Researcher: The binder covers a largely nonpolar surface, formed by one side of a helix and neighbouring loops, on a CMP/dCMP-type deaminase domain-containing protein from Rhabditida.

The target sequence is: MTPSVDDKSLPPNHKELMAEAVAEACRGVECGDGGPFGAVIVDNKGNVVAKGHNMVLVTKDPTMHAEMTAIRNACKALGKFDLSGHTLYTSCYPCPMCMGASLWARFDAIYYGATAQQVRLDDIII

The starting minibinder, 76 residues long, is: LPNTKKMTYDEARALFLSLKDPKNKGLKDALALALGVAMKSGSPYEEAVFYLNRKEKTIRVVTGDGREATYNYSEL

How do they meet?

Modeller: All structures and binding outcomes here are computational estimates, and none comes from measurement. On the target helix, binder Phe16 lies against Cys26, Val29 and Glu30, Lys28 forms a salt bridge with Glu30, and Asp29 and Leu33 meet Val22. Binder Leu35, Met39 and Lys40 cover the target loops around Pro36, Phe37 and Cys92, while binder Tyr71 rests on Ala114.

Researcher: What happens with Asp29 to Asn and Leu35 to Met, both in the binder's second helix?

Modeller: This design ranks far higher than the start. Asn29 still meets target Val22, and Met35 still meets Pro36. Removing a charge beside a valine may help, as may a more flexible chain against proline, but neither substitution can be credited alone. Both enter the parent sequence, the best so far, on which each new design is built.

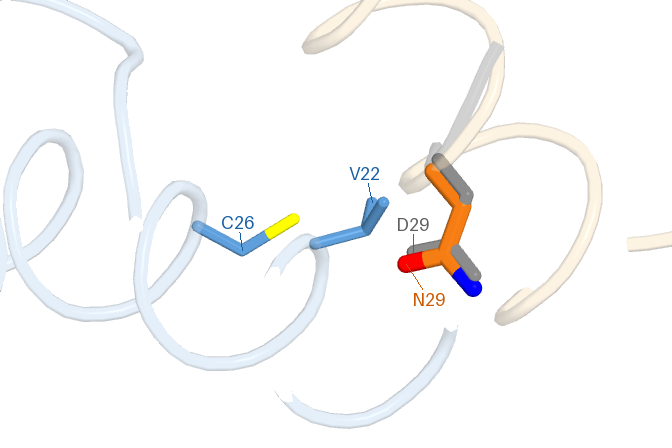
Asp29 to Asn beside target Val22 and Cys26, with the old side chain gray, the new one orange and target residues blue. Throughout, dashed lines are the polar contacts of just the one model drawn; some don't hold up in repeat predictions, and the text doesn't count them.

Researcher: And Arg13 to Val with Phe16 to Arg, in the binder's first helix?

Modeller: It scores far below the parent sequence. Arg13 only grazes target Val29, whereas Phe16 covers Cys26, Val29 and Glu30. The variant cannot be placed reliably, so its contacts are unknown. A charged arginine may suit that mostly nonpolar patch poorly, though the substitutions are not separated.

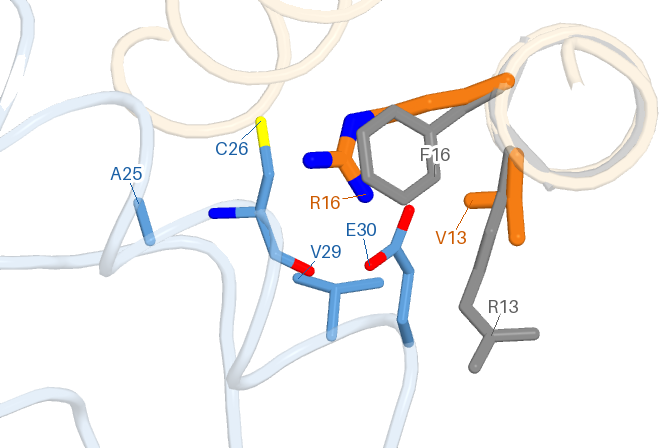
Phe16 to Arg and Arg13 to Val, laid onto the parent's pose near target Ala25, Cys26, Val29 and Glu30.

Researcher: What does binder Lys28 to Ala do?

Modeller: The design ranks lower. Lysine lies along target Glu30 and pairs with its negative charge, while alanine just brushes Cys26. Losing that packing and salt bridge is the likely cost in this parent sequence.

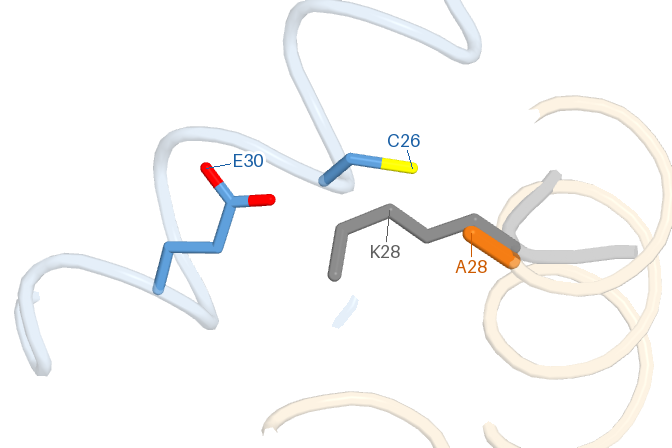
Lys28 to Ala near target Cys26 and Glu30.

Researcher: How about Lys28 to Asn with Asn29 to Val in the binder?

Modeller: That ranks far lower. Asn28 gives up the salt bridge to target Glu30 and hardly reaches Cys26. Val29 of the binder keeps the contact with Val22, and binder Leu17 gains one with the target's Val29. The lost charge pair may contribute, but either substitution could be costly.

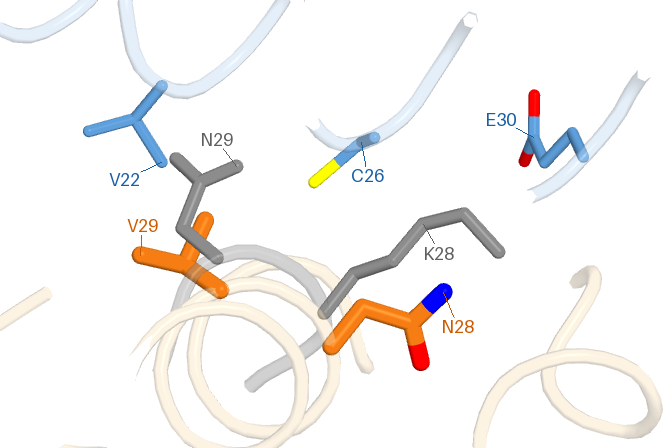
Asn29 to Val and Lys28 to Asn near target Val22, Cys26 and Glu30.

Researcher: And binder Lys28 to His with Leu33 to Ile?

Modeller: The pair scores far below the parent sequence. His28 sits against target Cys26 and replaces the salt bridge to Glu30 with a hydrogen bond. Ile33 touches target Val22 and Ala114, as leucine does. Histidine is usually uncharged, and isoleucine branches close to the helix backbone, so either could explain the drop.

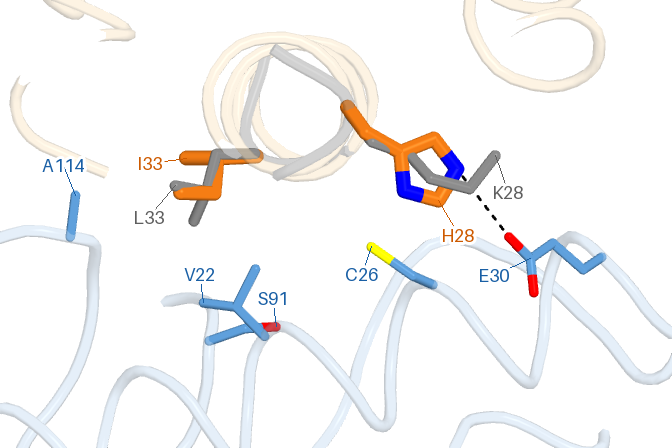
Leu33 to Ile and Lys28 to His among target Val22, Cys26, Glu30, Ser91 and Ala114.

Researcher: What about Ser43 to Ala, in a binder loop?

Modeller: It ranks about level with the parent sequence. Neither side chain keeps a consistent contact with the target, so the hydroxyl seems to add little to the interface. Ser43 stays.

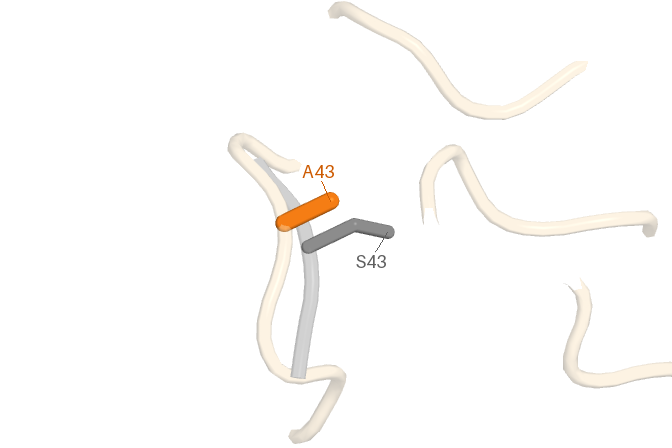
Ser43 to Ala, with no target residue near enough to draw.

Researcher: How does binder Lys28 to Tyr with Leu35's replacement changed again, Met35 to Phe, fare?

Modeller: By the score it is far inferior. In the parent sequence, Lys28 pairs with target Glu30 and Met35 lies on Pro36. No dependable arrangement emerges with the aromatic rings in their place. Their bulk might be hard to accommodate, but there are no contacts to show which matters.

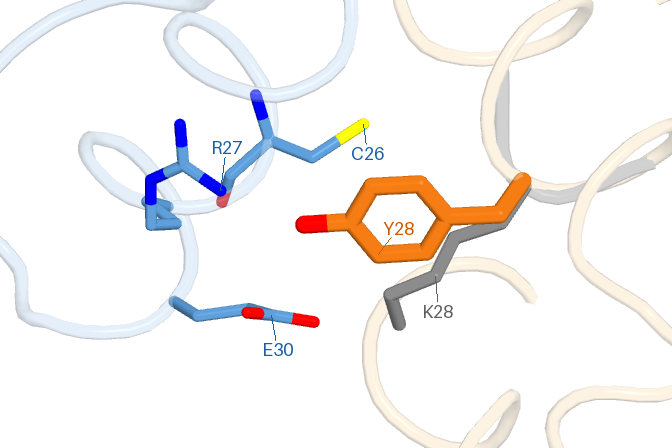
Lys28 to Tyr, laid onto the parent's pose near target Cys26, Arg27 and Glu30.

Researcher: And Lys40 to Leu in the binder's second helix, with Tyr71 to Val in its fourth strand?

Modeller: This design ranks far lower, and the binder shifts on the target. Leu40 still meets target Phe37 and Cys92 but cannot make lysine's hydrogen bond to the Tyr93 backbone. Val71 loses tyrosine's contact with Ala114 and only skims Ile124. With both sites changing, the cause remains open.

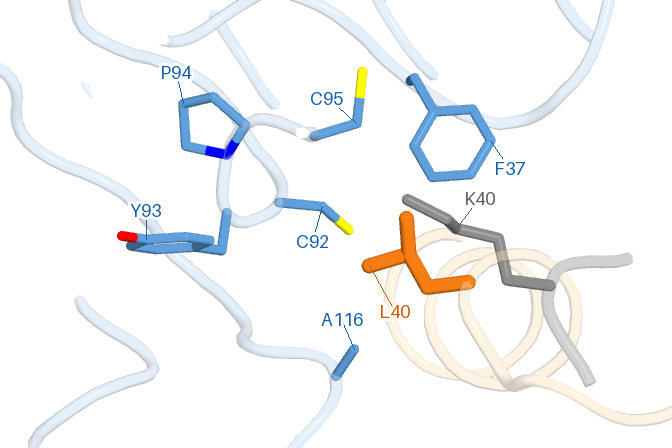
Lys40 to Leu near target Phe37, Cys92, Tyr93 and Pro94.

Researcher: What does Ala32 to Val do in the binder's second helix?

Modeller: It scores above the parent sequence. Alanine scarcely reaches target Cys26 and Pro36, whereas valine settles against both and against Ala25. Its added methyl groups probably fill a small nonpolar hollow between the target's helix and loop. Binder Lys28 stops packing against Glu30 but keeps the salt bridge. Val32 joins Asn29 and Met35 in the parent sequence.

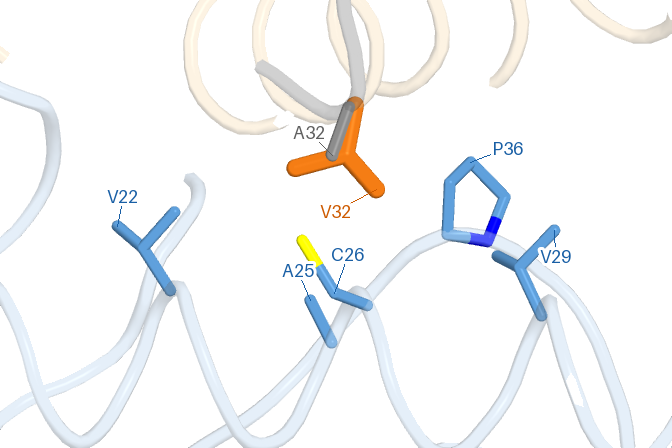
Ala32 to Val among target Val22, Ala25, Cys26, Val29 and Pro36.

Researcher: And binder Phe16 to Tyr?

Modeller: The design ranks far lower. The ring still covers target Cys26, Val29 and Glu30, and tyrosine adds hydrogen bonds to Glu30 and the Cys26 backbone. Those contacts do not explain the drop. One possibility is that taking the hydroxyl out of water costs more than the new bonds return.

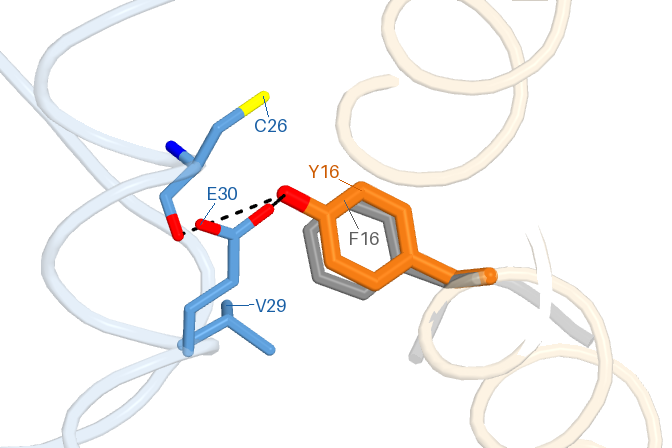
Phe16 to Tyr beside target Cys26, Val29 and Glu30.

Researcher: What about binder Val32 to Asp with Tyr71 to Asn?

Modeller: Together they score far below the parent sequence. Asp32 keeps target Ala25 and Cys26 but loses Pro36, and Asn71 retains only a faint contact with Ala114. Binder Leu33 picks up Ser91. Burying a carboxylate in a nonpolar hollow is plausibly costly, although losing the tyrosine ring may matter too.

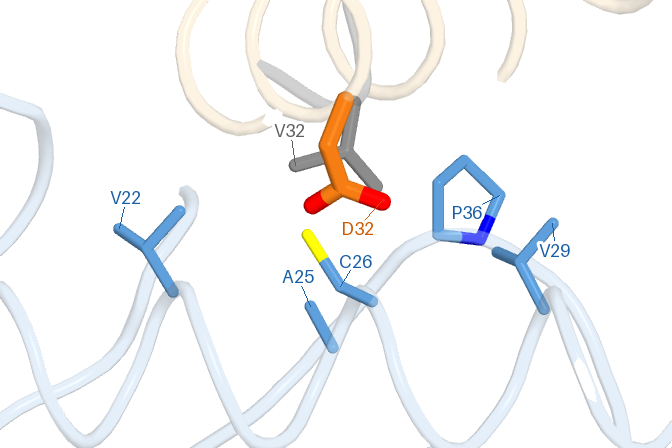
Val32 to Asp among target Val22, Ala25, Cys26, Val29 and Pro36.

Researcher: And Arg13 to Leu with Leu76 to Phe, at the binder's C terminus?

Modeller: The ranking is essentially unchanged. Leu13, like arginine, only grazes target Val29. Phe76 rests on Ala114, which leucine hardly reaches, but the fuller contact brings no evident gain in this pair. Neither substitution is kept.

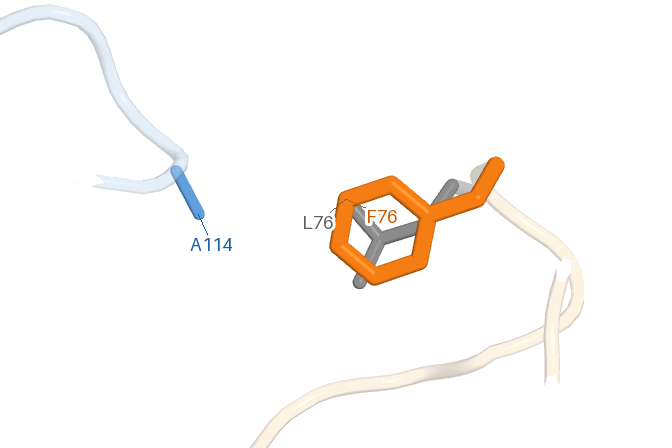
Leu76 to Phe beside target Ala114.

Researcher: How does binder Phe16 to Met compare?

Modeller: It scores about the same as the parent sequence. Methionine keeps target Cys26 and Val29 but not Glu30, while binder Arg13 now leans on Val29 and Lys28 on Cys26. A flexible nonpolar chain appears able to stand in for the ring, perhaps helped by those neighbours. Phe16 stays.

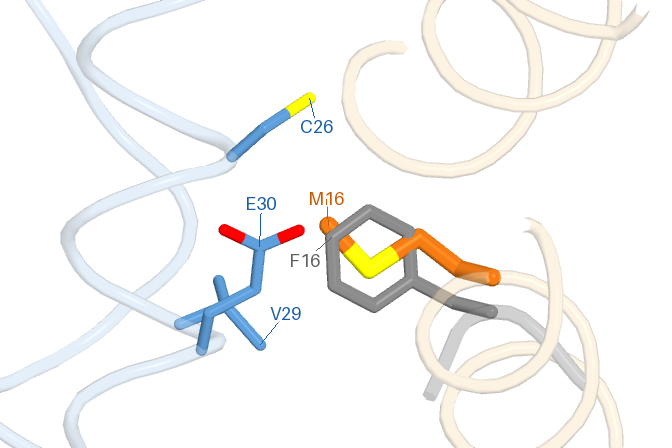
Phe16 to Met beside target Cys26, Val29 and Glu30.

Researcher: What happens with binder Lys28 to Tyr and Lys40 to Ala?

Modeller: The design ranks roughly level with the parent sequence. Tyr28 trades the salt bridge for a hydrogen bond to target Glu30 and contact with Cys26. Ala40 keeps Phe37 but loses Cys92 and the bond to the Tyr93 backbone. Neither lysine seems indispensable here, though one substitution could be offsetting the other. Both lysines are retained.

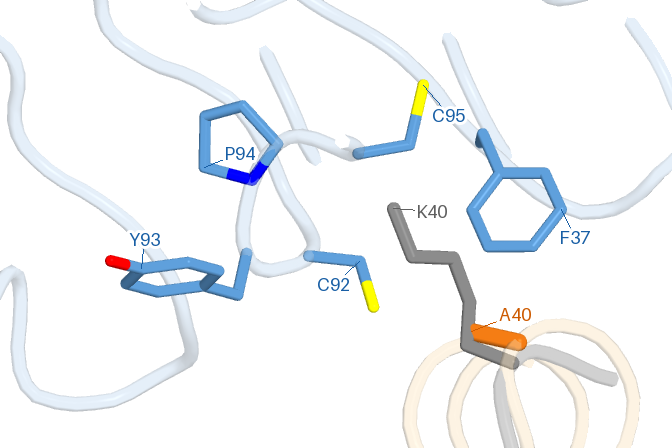
Lys40 to Ala near target Phe37, Cys92, Tyr93, Pro94 and Cys95.

Researcher: And Met39 to Glu, in the binder's second helix?

Modeller: By the score, the two are comparable. Glutamate lies against target Pro36 and Phe37 just as methionine does. Its methylene groups may supply the packing while its charge stays in water. Met39 remains in the parent sequence.

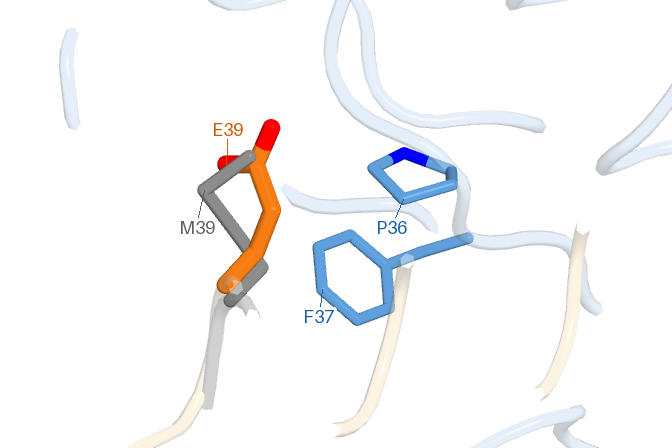
Met39 to Glu beside target Pro36 and Phe37.

Researcher: What does binder Val32 to Met do?

Modeller: It ranks far lower. Methionine keeps valine's contacts with target Ala25, Cys26 and Pro36 and also reaches Val22. No lost contact accounts for the result, but the longer chain may overfill the hollow that valine fits.

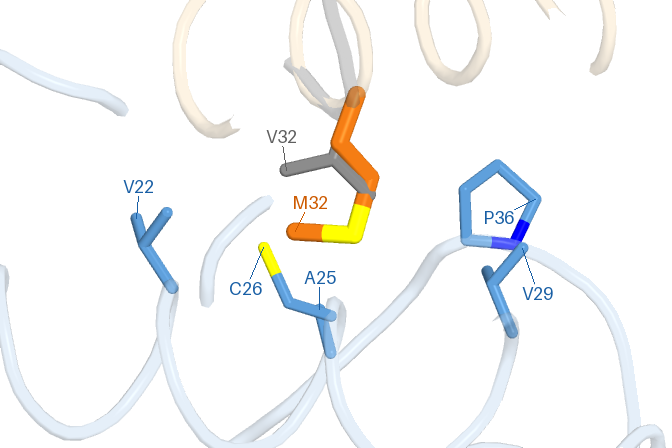
Val32 to Met among target Val22, Ala25, Cys26, Val29 and Pro36.

Researcher: And binder Val32 to Lys?

Modeller: That design is far inferior by the score. Valine nestles against target Ala25, Cys26 and Pro36, while the lysine variant has no trustworthy placement. A side chain both long and charged is presumably a poor match for a small nonpolar space.

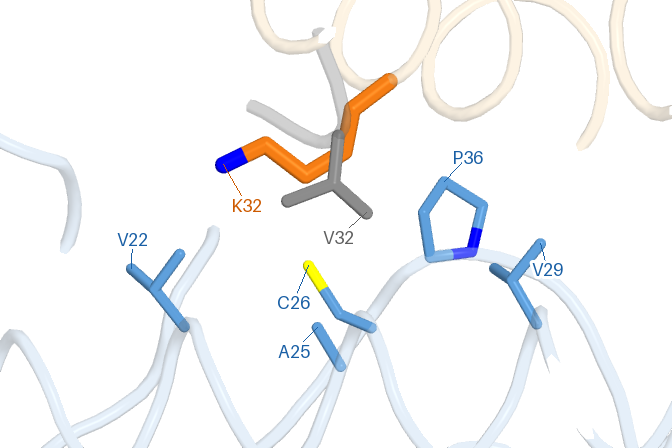
Val32 to Lys, shown with target Val22, Ala25, Cys26, Val29 and Pro36.

Researcher: How about binder Leu33 to Tyr with Lys40 to Leu?

Modeller: It scores far below the parent sequence. Tyr33 keeps target Val22 and Ala114 and adds Ser91 and Gly113. Leu40 holds Phe37 and Cys92 but lacks the bond to the Tyr93 backbone. The design with Ala40 also lacks that bond and holds its rank, so crowding by tyrosine or the shape of leucine seems a likelier cause.

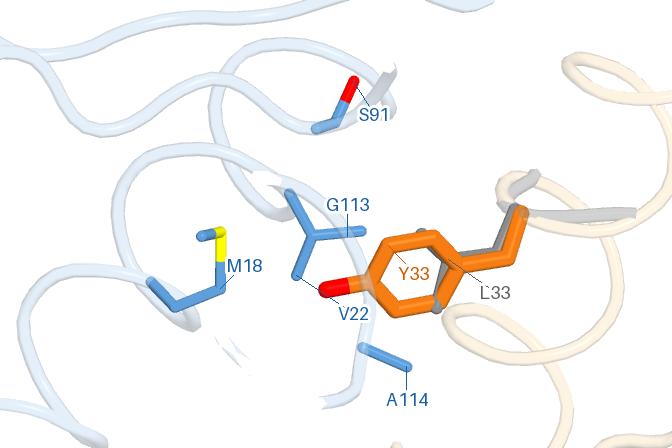
Leu33 to Tyr among target Met18, Val22, Ser91, Gly113 and Ala114.

Researcher: Which design is best overall?

Modeller: The one carrying Asp29 to Asn, Ala32 to Val and Leu35 to Met. It ranks far higher than the start, and its interface is predicted with confidence.

Its sequence is: LPNTKKMTYDEARALFLSLKDPKNKGLKNALVLAMGVAMKSGSPYEEAVFYLNRKEKTIRVVTGDGREATYNYSEL

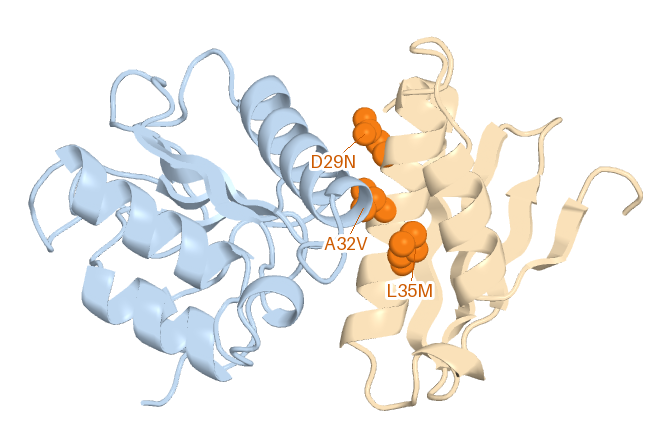
The final complex, with the target pale blue, the binder pale orange, and Asn29, Val32 and Met35 as orange spheres.

Researcher: What does this target want from a binder?

Modeller: The predictions favor closely fitted nonpolar packing from the binder's second helix. The clearest preference is at position 32, where valine fits against target Ala25, Cys26 and Pro36. Alanine appears too small, and long or charged side chains are best avoided. Neutral Asn29 by target Val22 and flexible Met35 by Val29 and Pro36 are favored as a pair.

At binder position 16, the predictions favor phenylalanine or methionine over tyrosine, despite its extra hydrogen bonds. Position 28 seems to prefer a side chain that reaches target Glu30, with lysine the safest choice. Binder Leu33 and Tyr71 are worth keeping near target Ala114, although that evidence comes only from paired substitutions. Position 39 accepts methionine or glutamate against the target's Pro36 and Phe37. Position 40 accepts lysine, or alanine alongside Tyr28, while both designs with leucine there rank far lower. Across this surface, the predictions favor matching size and polarity over simply adding contacts.